The target was the restriction system protein Mrr-like N-terminal domain-containing protein of Cylindrospermopsis raciborskii.

Target sequence (residues unprefixed): MPIPDYQSLMLPVLQSAAQGEVKLGDVVTSLAKTLALTDEEVAQLFLSGRQNVFANRVSWAKFGLNKAELIESTRHGYLMLP

Starting antibody Fv (heavy chain H: and light chain L:, each numbered sequentially): VH: QVQLQESGPGLVKPSETLSLTCTVSGGSVSSSNYAWGWIRQPPGKGLEWIGSILSREITSYNPSLKSRVTISVDTSKNQFSLKMNSMTAADTAVYYCARLTFDVILDDDTHDFLFFDYWGQGTLVTVSS VL: QSALTQPPSVSGAPGQRVAISCTGSSAYIGPDNPVHWYQQLPRTAPKLLIYGNTIRASGVPDRFSGSQSGTSASLVITGLQPEDEADYFCQSIHLQTLILVFGTGTKVTVL

The two are predicted to dock like this:
Amino acid sequence: MPIPDYQSLMLPVLQSAAQGEVKLGDVVTSLAKTLALTDEEVAQLFLSGRQNVFANRVSWAKFGLNKAELIESTRHGYLMLP
Amino acid sequence: QVQLQESGPGLVKPSETLSLTCTVSGGSVSSSNYAWGWIRQPPGKGLEWIGSILSREITSYNPSLKSRVTISVDTSKNQFSLKMNSMTAADTAVYYCARLTFDVILDDDTHDFLFFDYWGQGTLVTVSS
Amino acid sequence: QSALTQPPSVSGAPGQRVAISCTGSSAYIGPDNPVHWYQQLPRTAPKLLIYGNTIRASGVPDRFSGSQSGTSASLVITGLQPEDEADYFCQSIHLQTLILVFGTGTKVTVL
């Protein structure tokens, strides 16, 4: 199964924030499990060898939700419903 | 390796609309991994972010320019574009397109980084009078 | 007034150390809000130099280093070379609005 695009991650990311302020790294870990990503998919990096593909797409989902005013960044690396 | 190249007119009359295009090669403008941005630099001055677009739909604009800027994507040509209305002499600058990405540190760091990893060569746009 | 302020210029002789500061408010610079650096050689486009405060982009020599403390970030060039003569810009993002801002820019002159 390919790593989900950021559009398909927007609703799961929004749902992760429904219980209050959440840490981006915890959202990445939790969604990897909820979406049943394989160990290989979770470990996938960009060609640079430093950027994680799934974490990058979760970050873009957070960005899109912020621009739609559906979440806010409360402090660096955290998000919650407005 | 991704490459970006700006194209468009070098001269624009006051009050008219600037239209620039950035052609992407070695990668896809539709990628879920990247956003695409426009930055400008007046001669002898610093860099000003104009705006960025993610996946044809989600735009983010510099608030000082937002009312006159539109950024869009043409996936069939693998291009993204800048339209800026109501040009004045103050808008004379070199215009760059660039690729924007996140890097997320997965250790105990919970923030994400937004930065421009590849830039076009830039195109000078002069607004006469 | 700029969100990220840099000194307008710094200079050094070949082989020396120069440092460039980038200062802002906690909305732009902090322990978890990293600063990125771009090098712009004369009449060329900017090029990514350092991202995430400290990580060198591919091909960047280790005489370039970055750090962050409080609401300030620093780019250090050791063993200064003539080809390092360029403009250097820091960049960050506003924590809440995700608006991108560049620093005021610093011209490095090699004497």
């Amino acid at each position: 199964m390919p790593i989900p695009d950021y559009q398909s991650l927007m609703l799961p990311v929004l749902q992760s924030a429904a219980q209050g302020e959440v840490k981006l790294g915890d959202v990445v870990t939790s969604l990897a499990k909820t979406l049943a990503l394989t160990d290989e998919e979770v470990a996938q990096l960009f060609l640079s060898g430093r950027q994680n593909v799934f974490a990058n797409r979760v970050s873009w989902a957070k960005f899109g939700l912020n621009k739609a005013e559906l979440i806010e960044s409360t402090r660096h690396g955290y998000l919650m419903l407005p | 390796q991704v490459q970006l190249q700006e194209s468009g007119p070098g001269l624009v009359k006051p009050s008219e609309t600037l239209s620039l295009t950035c052609t992407v090669s070695g990668g896809s403008v539709s990628s879920s991994n990247y956003a695409w941005g426009w930055i400008r630099q007046p001669p002898g001055k610093g860099l000003e972010w104009i705006g960025s677009i993610l996946s044809r739909e989600i735009t983010s604009y510099n608030p000082s320019l937002k009312s006159r800027v539109t950024i869009s994507v043409d996936t069939s040509k693998n291009q993204f574009s800048l339209k800026m209305n109501s040009m004045t002499a103050a808008d004379t600058a070199v215009y760059y397109c660039a690729r924007l990405t996140f890097d997320v540190i997965l250790d105990d760091d919970t923030h994400d980084f937004l930065f421009f990893d590849y830039w076009g060569q830039g195109t000078l746009v002069t607004v006469s009078s | 007034q700029s969100a990220l302020t840099q000194p307008p210029s710094v200079s050094g002789a070949p082989g020396q150390r120069v440092a460039i500061s980038c200062t802002g408010s906690s909305a732009y610079i902090g322990p978890d809000n990293p600063v990125h650096w771009y090098q712009q050689l004369p009449r060329t486009a900017p090029k990514l130099l350092i991202y995430g405060n400290t990580i060198r982009a591919s091909g960047v020599p280790d005489r370039f280093s970055g750090s962050q403390s409080g609401t300030s970030a620093s780019l250090v060039i050791t063993g200064l070379q003539p080809e390092d003569e360029a403009d250097y810009f820091c960049q960050s993002i506003h924590l809440q609005t995700l608006i991108l801002v560049f620093g005021t820019g610093t011209k490095v002159t090699v004497l």

All structures, and all verdicts on whether an edit strengthened, weakened or maintained binding, were computed rather than measured.

Round 1 put glutamate in place of H:Asp112 in CDR-H3 and methionine in place of L:Leu98 in CDR-L3, and the design ranked about level with the start. The longer acid kept the salt bridge to the target's Lys62 but exchanged a hydrogen bond to Ser59 for bonds to His76 and Gly77. Methionine lay against Phe63 and Asn66, as leucine had. The starting design remained the incumbent, the best so far.

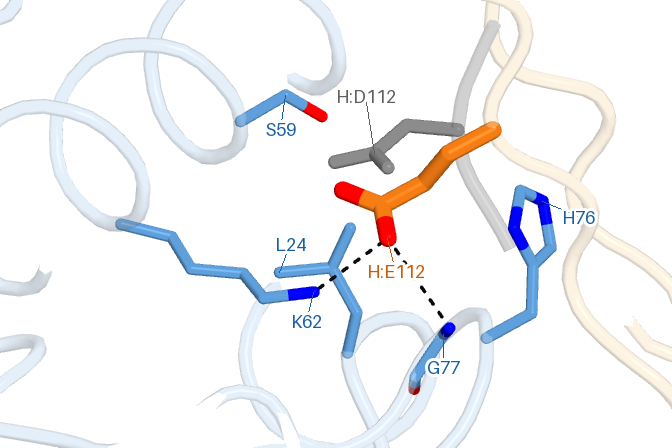
Glutamate in place of H:Asp112 near Ser59, Lys62, His76 and Gly77, with the old side chain gray, the new one orange and target residues blue. Only one of the repeated predictions is pictured each time, with dashes for its possible hydrogen bonds; the text counts only contacts that most of the models share.

In round 2, tryptophan in place of H:Leu114 in CDR-H3 gave a far poorer predicted binder. Both side chains touched Trp60 and Phe63, but the backbone of L:Gln96 lost its hydrogen bond to Asn66. The bulky indole may have displaced its neighbours.

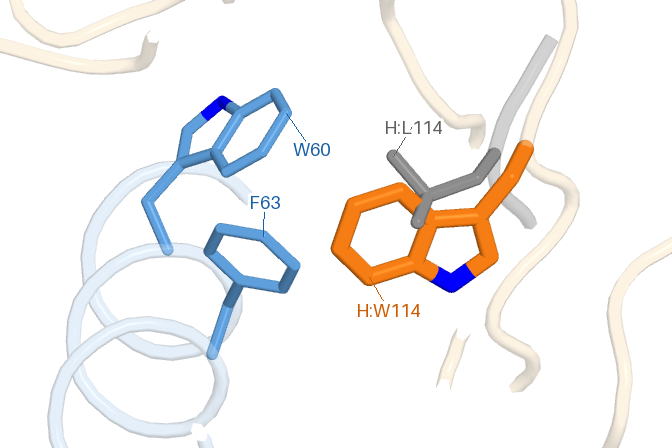
Tryptophan in place of H:Leu114, beside Trp60 and Phe63.

Round 3, tyrosine in place of H:Phe102 in CDR-H3, left predicted affinity essentially unchanged. The ring still rested on Ser59, Trp60 and Phe63, and the backbone kept its hydrogen bond to Asn56, though not to Gln51. The added hydroxyl found no partner on the target, and phenylalanine stayed.

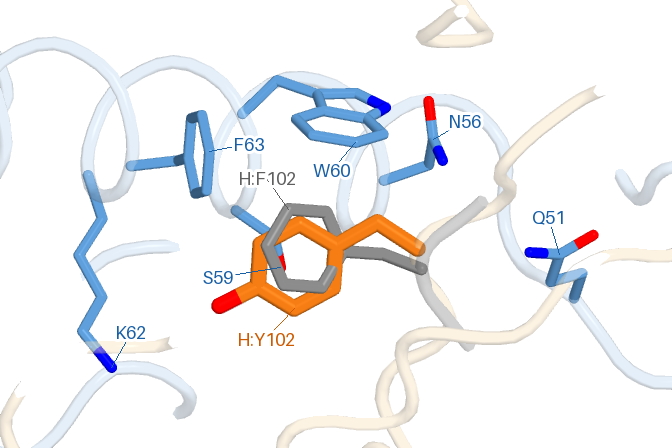
Tyrosine in place of H:Phe102, with Gln51, Asn56, Ser59, Trp60 and Phe63.

Round 4 tried glycine in place of H:Thr101 in CDR-H3, which ranked lower. Threonine had hydrogen-bonded to Gln51 and Asn56, whereas glycine only grazed Trp60. Losing those bonds, and perhaps loosening the loop, probably accounted for the decline.

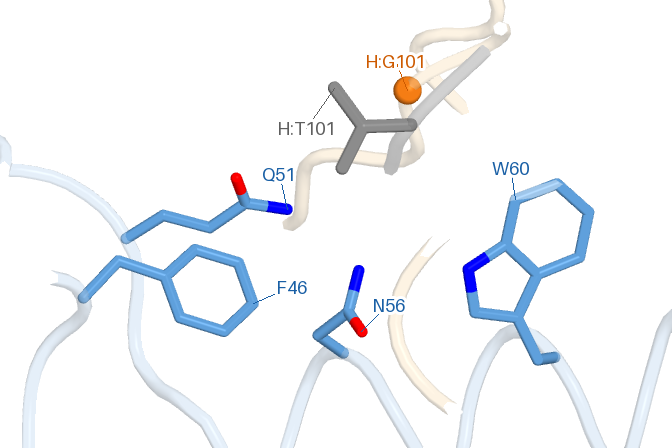
Glycine in place of H:Thr101, with Phe46, Gln51, Asn56 and Trp60.

Tyrosine in place of the same H:Thr101, in round 5, was far inferior by the score. It bonded to Gln51 and leaned on Phe46, but the bond to Asn56 disappeared and H:Tyr34 lost its own contact with Phe46. Together, these two rounds suggested a site suited to a small polar side chain.

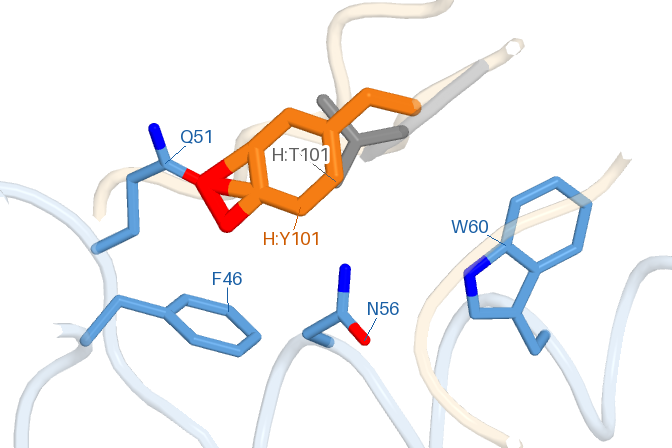
Tyrosine in place of H:Thr101, with Phe46, Gln51, Asn56 and Trp60.

Round 6 placed aspartate in place of H:His111 in CDR-H3, with little effect on the ranking. Histidine's contact with His76 gave way to a faint touch on Gly77. Elsewhere H:Asp103 gained a salt bridge to Arg50 while L:Gln96 lost its bond to Asn66, so gains and losses may have cancelled. The edit was not kept.

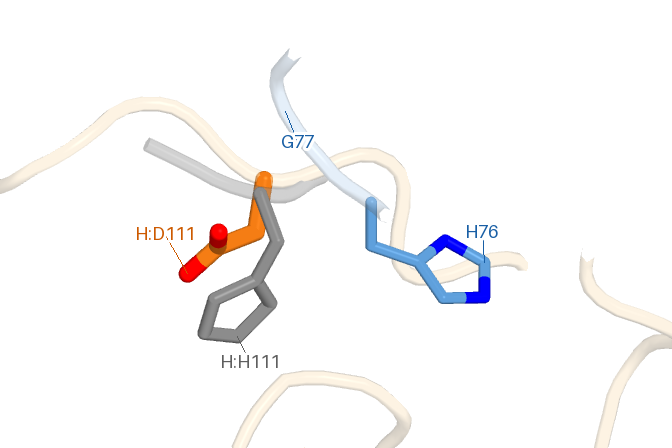
Aspartate in place of H:His111, near His76 and Gly77.

In round 7, asparagine in place of L:Leu98 gave a better predicted binder. Leucine had simply rested against Phe63 and Asn66. Asparagine, similar in size, kept the Phe63 contact and hydrogen-bonded to Asn66. Pairing amide with amide, which neither leucine nor methionine could do, was the likely benefit. This design became the incumbent.

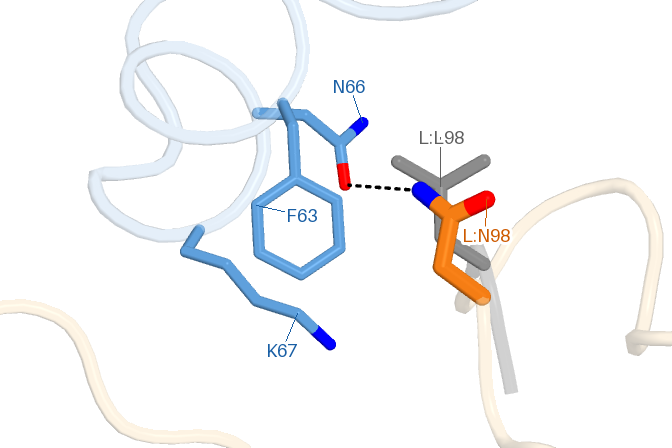
Asparagine in place of L:Leu98, with Phe63, Asn66 and Lys67.

Round 8 combined asparagine in place of H:Thr110 with glycine in place of H:Asp112, both in CDR-H3, and predicted affinity was much lower. In the new incumbent, threonine lay on Leu24 and Gly25, while aspartate touched Leu24, bonded to Ser59 and paired with Lys62. Neither replacement held a lasting contact. The missing salt bridge was a plausible cause, although the two edits were not separated.

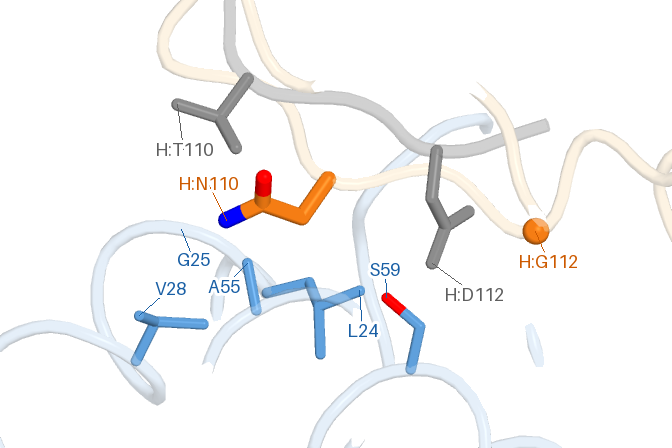
Asparagine in place of H:Thr110 and glycine in place of H:Asp112 near Leu24, Gly25 and Ser59, with the old binder superposed on the new pose.

Asparagine in place of H:Val104 in CDR-H3, the edit of round 9, was expected to hurt binding. Valine's nonpolar contact with Ala55 was replaced by hydrogen bonds to Asn56 and Ser59. However, H:Thr101 lost its bond to Gln51, H:Phe102 its backbone bond to Asn56, and H:Ser60 its bond to Lys67. The new amide apparently disturbed an existing network.

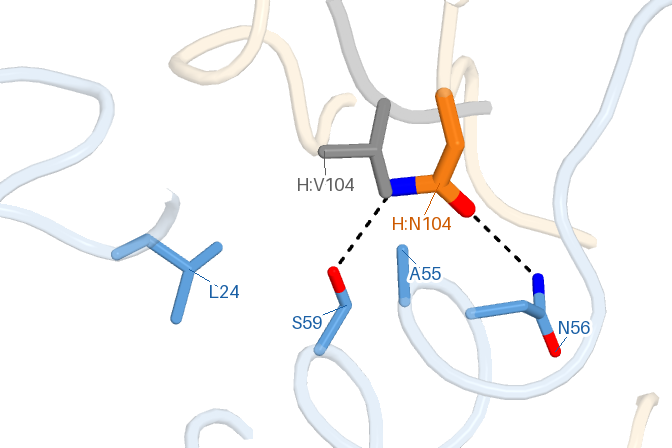
Asparagine in place of H:Val104, with Leu24, Ala55, Asn56 and Ser59.

Round 10 tested glutamate in place of H:Asp112 alone, and it roughly tied with the incumbent, which was retained. The Leu24 contact, Ser59 hydrogen bond and Lys62 salt bridge all survived, and a backbone bond to His76 appeared. Either acid seemed able to serve here.

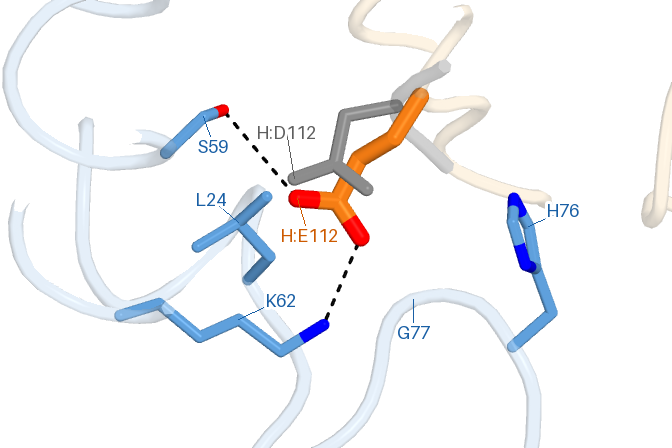
Glutamate in place of H:Asp112, with Leu24, Ser59, Lys62 and His76.

With tyrosine in place of H:Leu54 in CDR-H2 and glutamate in place of H:Asp103 in CDR-H3, round 11 ranked far lower. Tyrosine met Tyr6 and Trp60 as leucine had, and glutamate preserved the salt bridge to Arg50 and the contact with Gln51. Farther away, H:Asp112 lost its hold on Ser59. These contacts did not clearly explain so large a drop, and neither edit could be singled out.

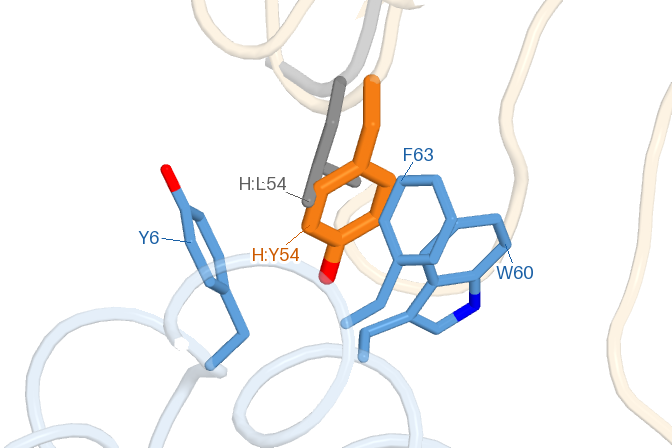
Tyrosine in place of H:Leu54, among Tyr6, Trp60 and Phe63.

Round 12 paired asparagine in place of H:Ser60 in CDR-H2 with glutamate in place of H:Asp112, and was superior by the score. Asparagine kept serine's hydrogen bond to Lys67 and also reached Phe63, although H:Phe102 and H:Leu114 lost touch with that ring. Glutamate held Ser59 and Lys62 and bonded to the backbone of Gly77. Because glutamate alone had been neutral, the gain probably depended on asparagine, by itself or in combination. Both edits were carried forward.

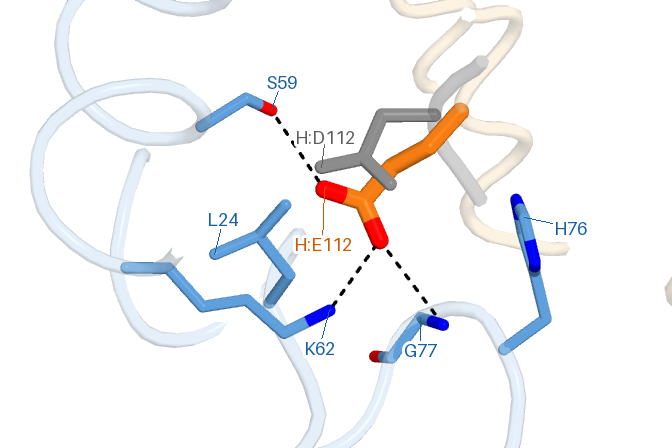
Glutamate in place of H:Asp112, with Leu24, Ser59, Lys62 and Gly77.

In round 13, glycine in place of H:Ser55 in CDR-H2 made predicted affinity higher. Serine had rested against Tyr6, whereas glycine formed a backbone hydrogen bond to it. Having no side chain may have let the main chain turn or approach more closely. The glycine joined the incumbent.

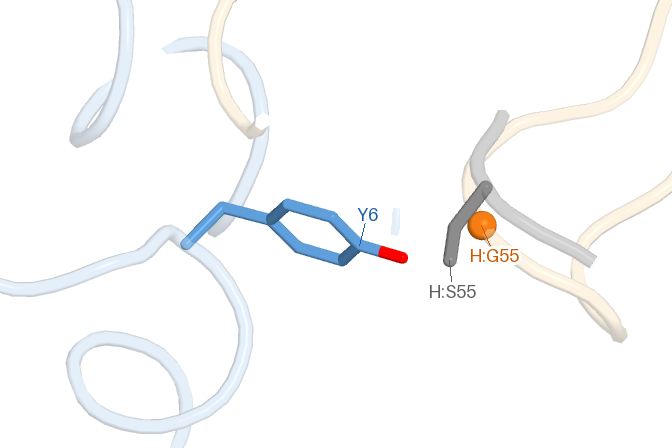
Glycine in place of H:Ser55, beside Tyr6.

Round 14 introduced histidine in place of H:Tyr34 in CDR-H1 and alanine in place of H:Gly55, yielding a much poorer predicted binder. Histidine gave up tyrosine's contact with Phe46 and only brushed Trp60. Alanine touched Tyr6 without the backbone bond, much as serine had, and H:Thr101 lost its bond to Asn56. Either edit, or both, could have been responsible.

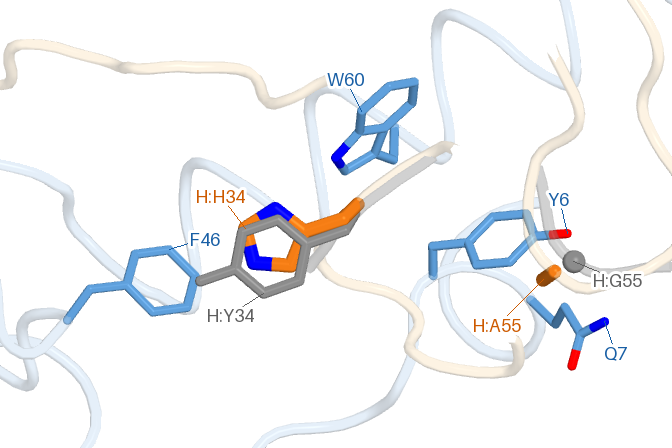
Histidine in place of H:Tyr34 and alanine in place of H:Gly55, with Tyr6, Gln7, Phe46 and Trp60.

Aspartate in place of H:Glu57 in CDR-H2 made no appreciable difference to the ranking in round 15. Neither acid engaged the target consistently, so shortening the side chain presumably mattered little. Glutamate remained.

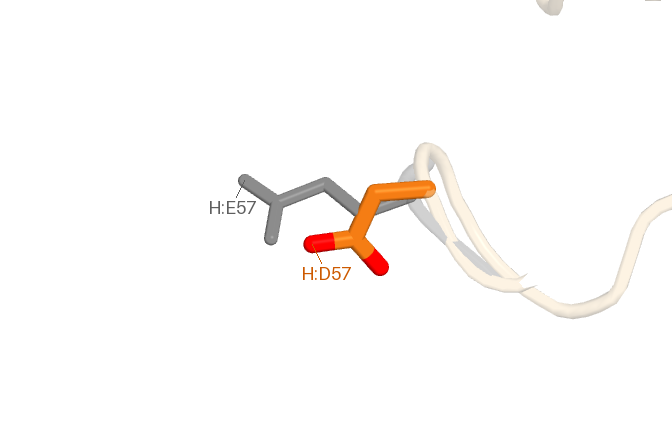
Aspartate in place of H:Glu57, with no target residue near enough to draw.

Round 16 put serine in place of H:His111 and isoleucine in place of L:Leu100 in CDR-L3, and the pair ranked lower. Neither position had a persistent target contact in the incumbent or the variant, so direct contacts did not explain the result. The loss of the bond from H:Thr101 to Asn56 hinted at an indirect effect on loop shape. Neither edit was kept.

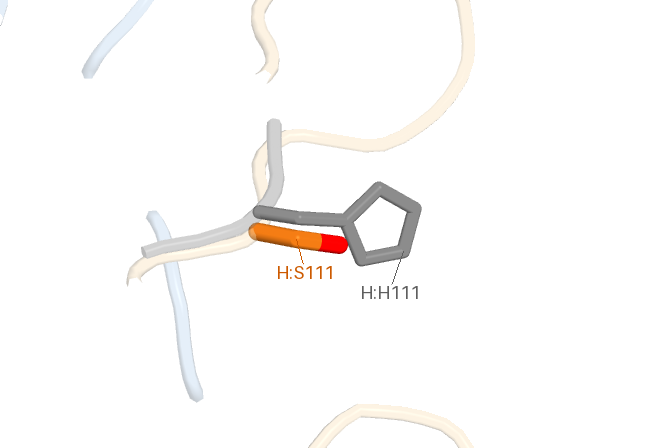
Serine in place of H:His111, with no target residue near enough to draw.

The best design overall was that of round 13, which ranked far higher than the start and had a confidently predicted interface. It carried asparagine in place of L:Leu98, asparagine in place of H:Ser60, glutamate in place of H:Asp112 and glycine in place of H:Ser55.

Final sequence: VH: QVQLQESGPGLVKPSETLSLTCTVSGGSVSSSNYAWGWIRQPPGKGLEWIGSILGREITNYNPSLKSRVTISVDTSKNQFSLKMNSMTAADTAVYYCARLTFDVILDDDTHEFLFFDYWGQGTLVTVSS VL: QSALTQPPSVSGAPGQRVAISCTGSSAYIGPDNPVHWYQQLPRTAPKLLIYGNTIRASGVPDRFSGSQSGTSASLVITGLQPEDEADYFCQSIHLQTNILVFGTGTKVTVL

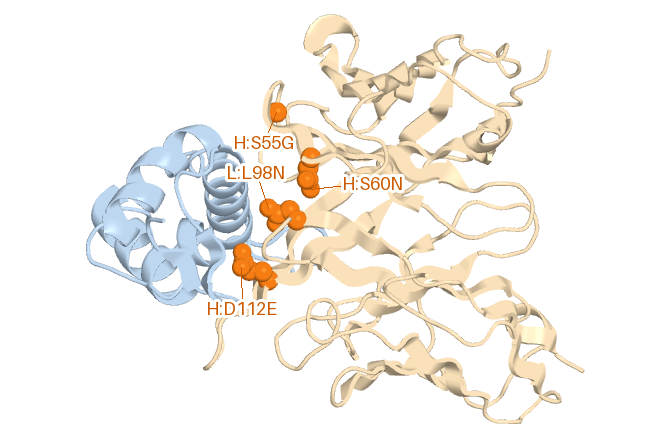
The whole final complex, with the target pale blue, the binder pale orange and side chains that differ from the start as orange spheres.

The predictions favored a binder that covered the target's aromatic residues with nonpolar side chains: H:Leu54 against Tyr6 and Trp60, H:Leu100, H:Phe102 and H:Leu114 against Trp60, and the ring of H:Tyr34 against Phe46. Around this core they favored well-matched polar groups, namely a small hydrogen-bonding residue at H:101 for Gln51 and Asn56, either acid at H:112 for Lys62 and Ser59, and asparagines at L:98 for Asn66 and, probably, at H:60 for Lys67 and Phe63. Glycine suited H:55 beside Tyr6, and valine suited H:104 beside Ala55. They disfavored large aromatics at H:101 and H:114, and possibly at H:54, as well as removal of the side chain at H:101 and probably at H:112. New hydrogen bonds that came at the expense of existing ones, as with asparagine at H:104, were likewise expected to hurt.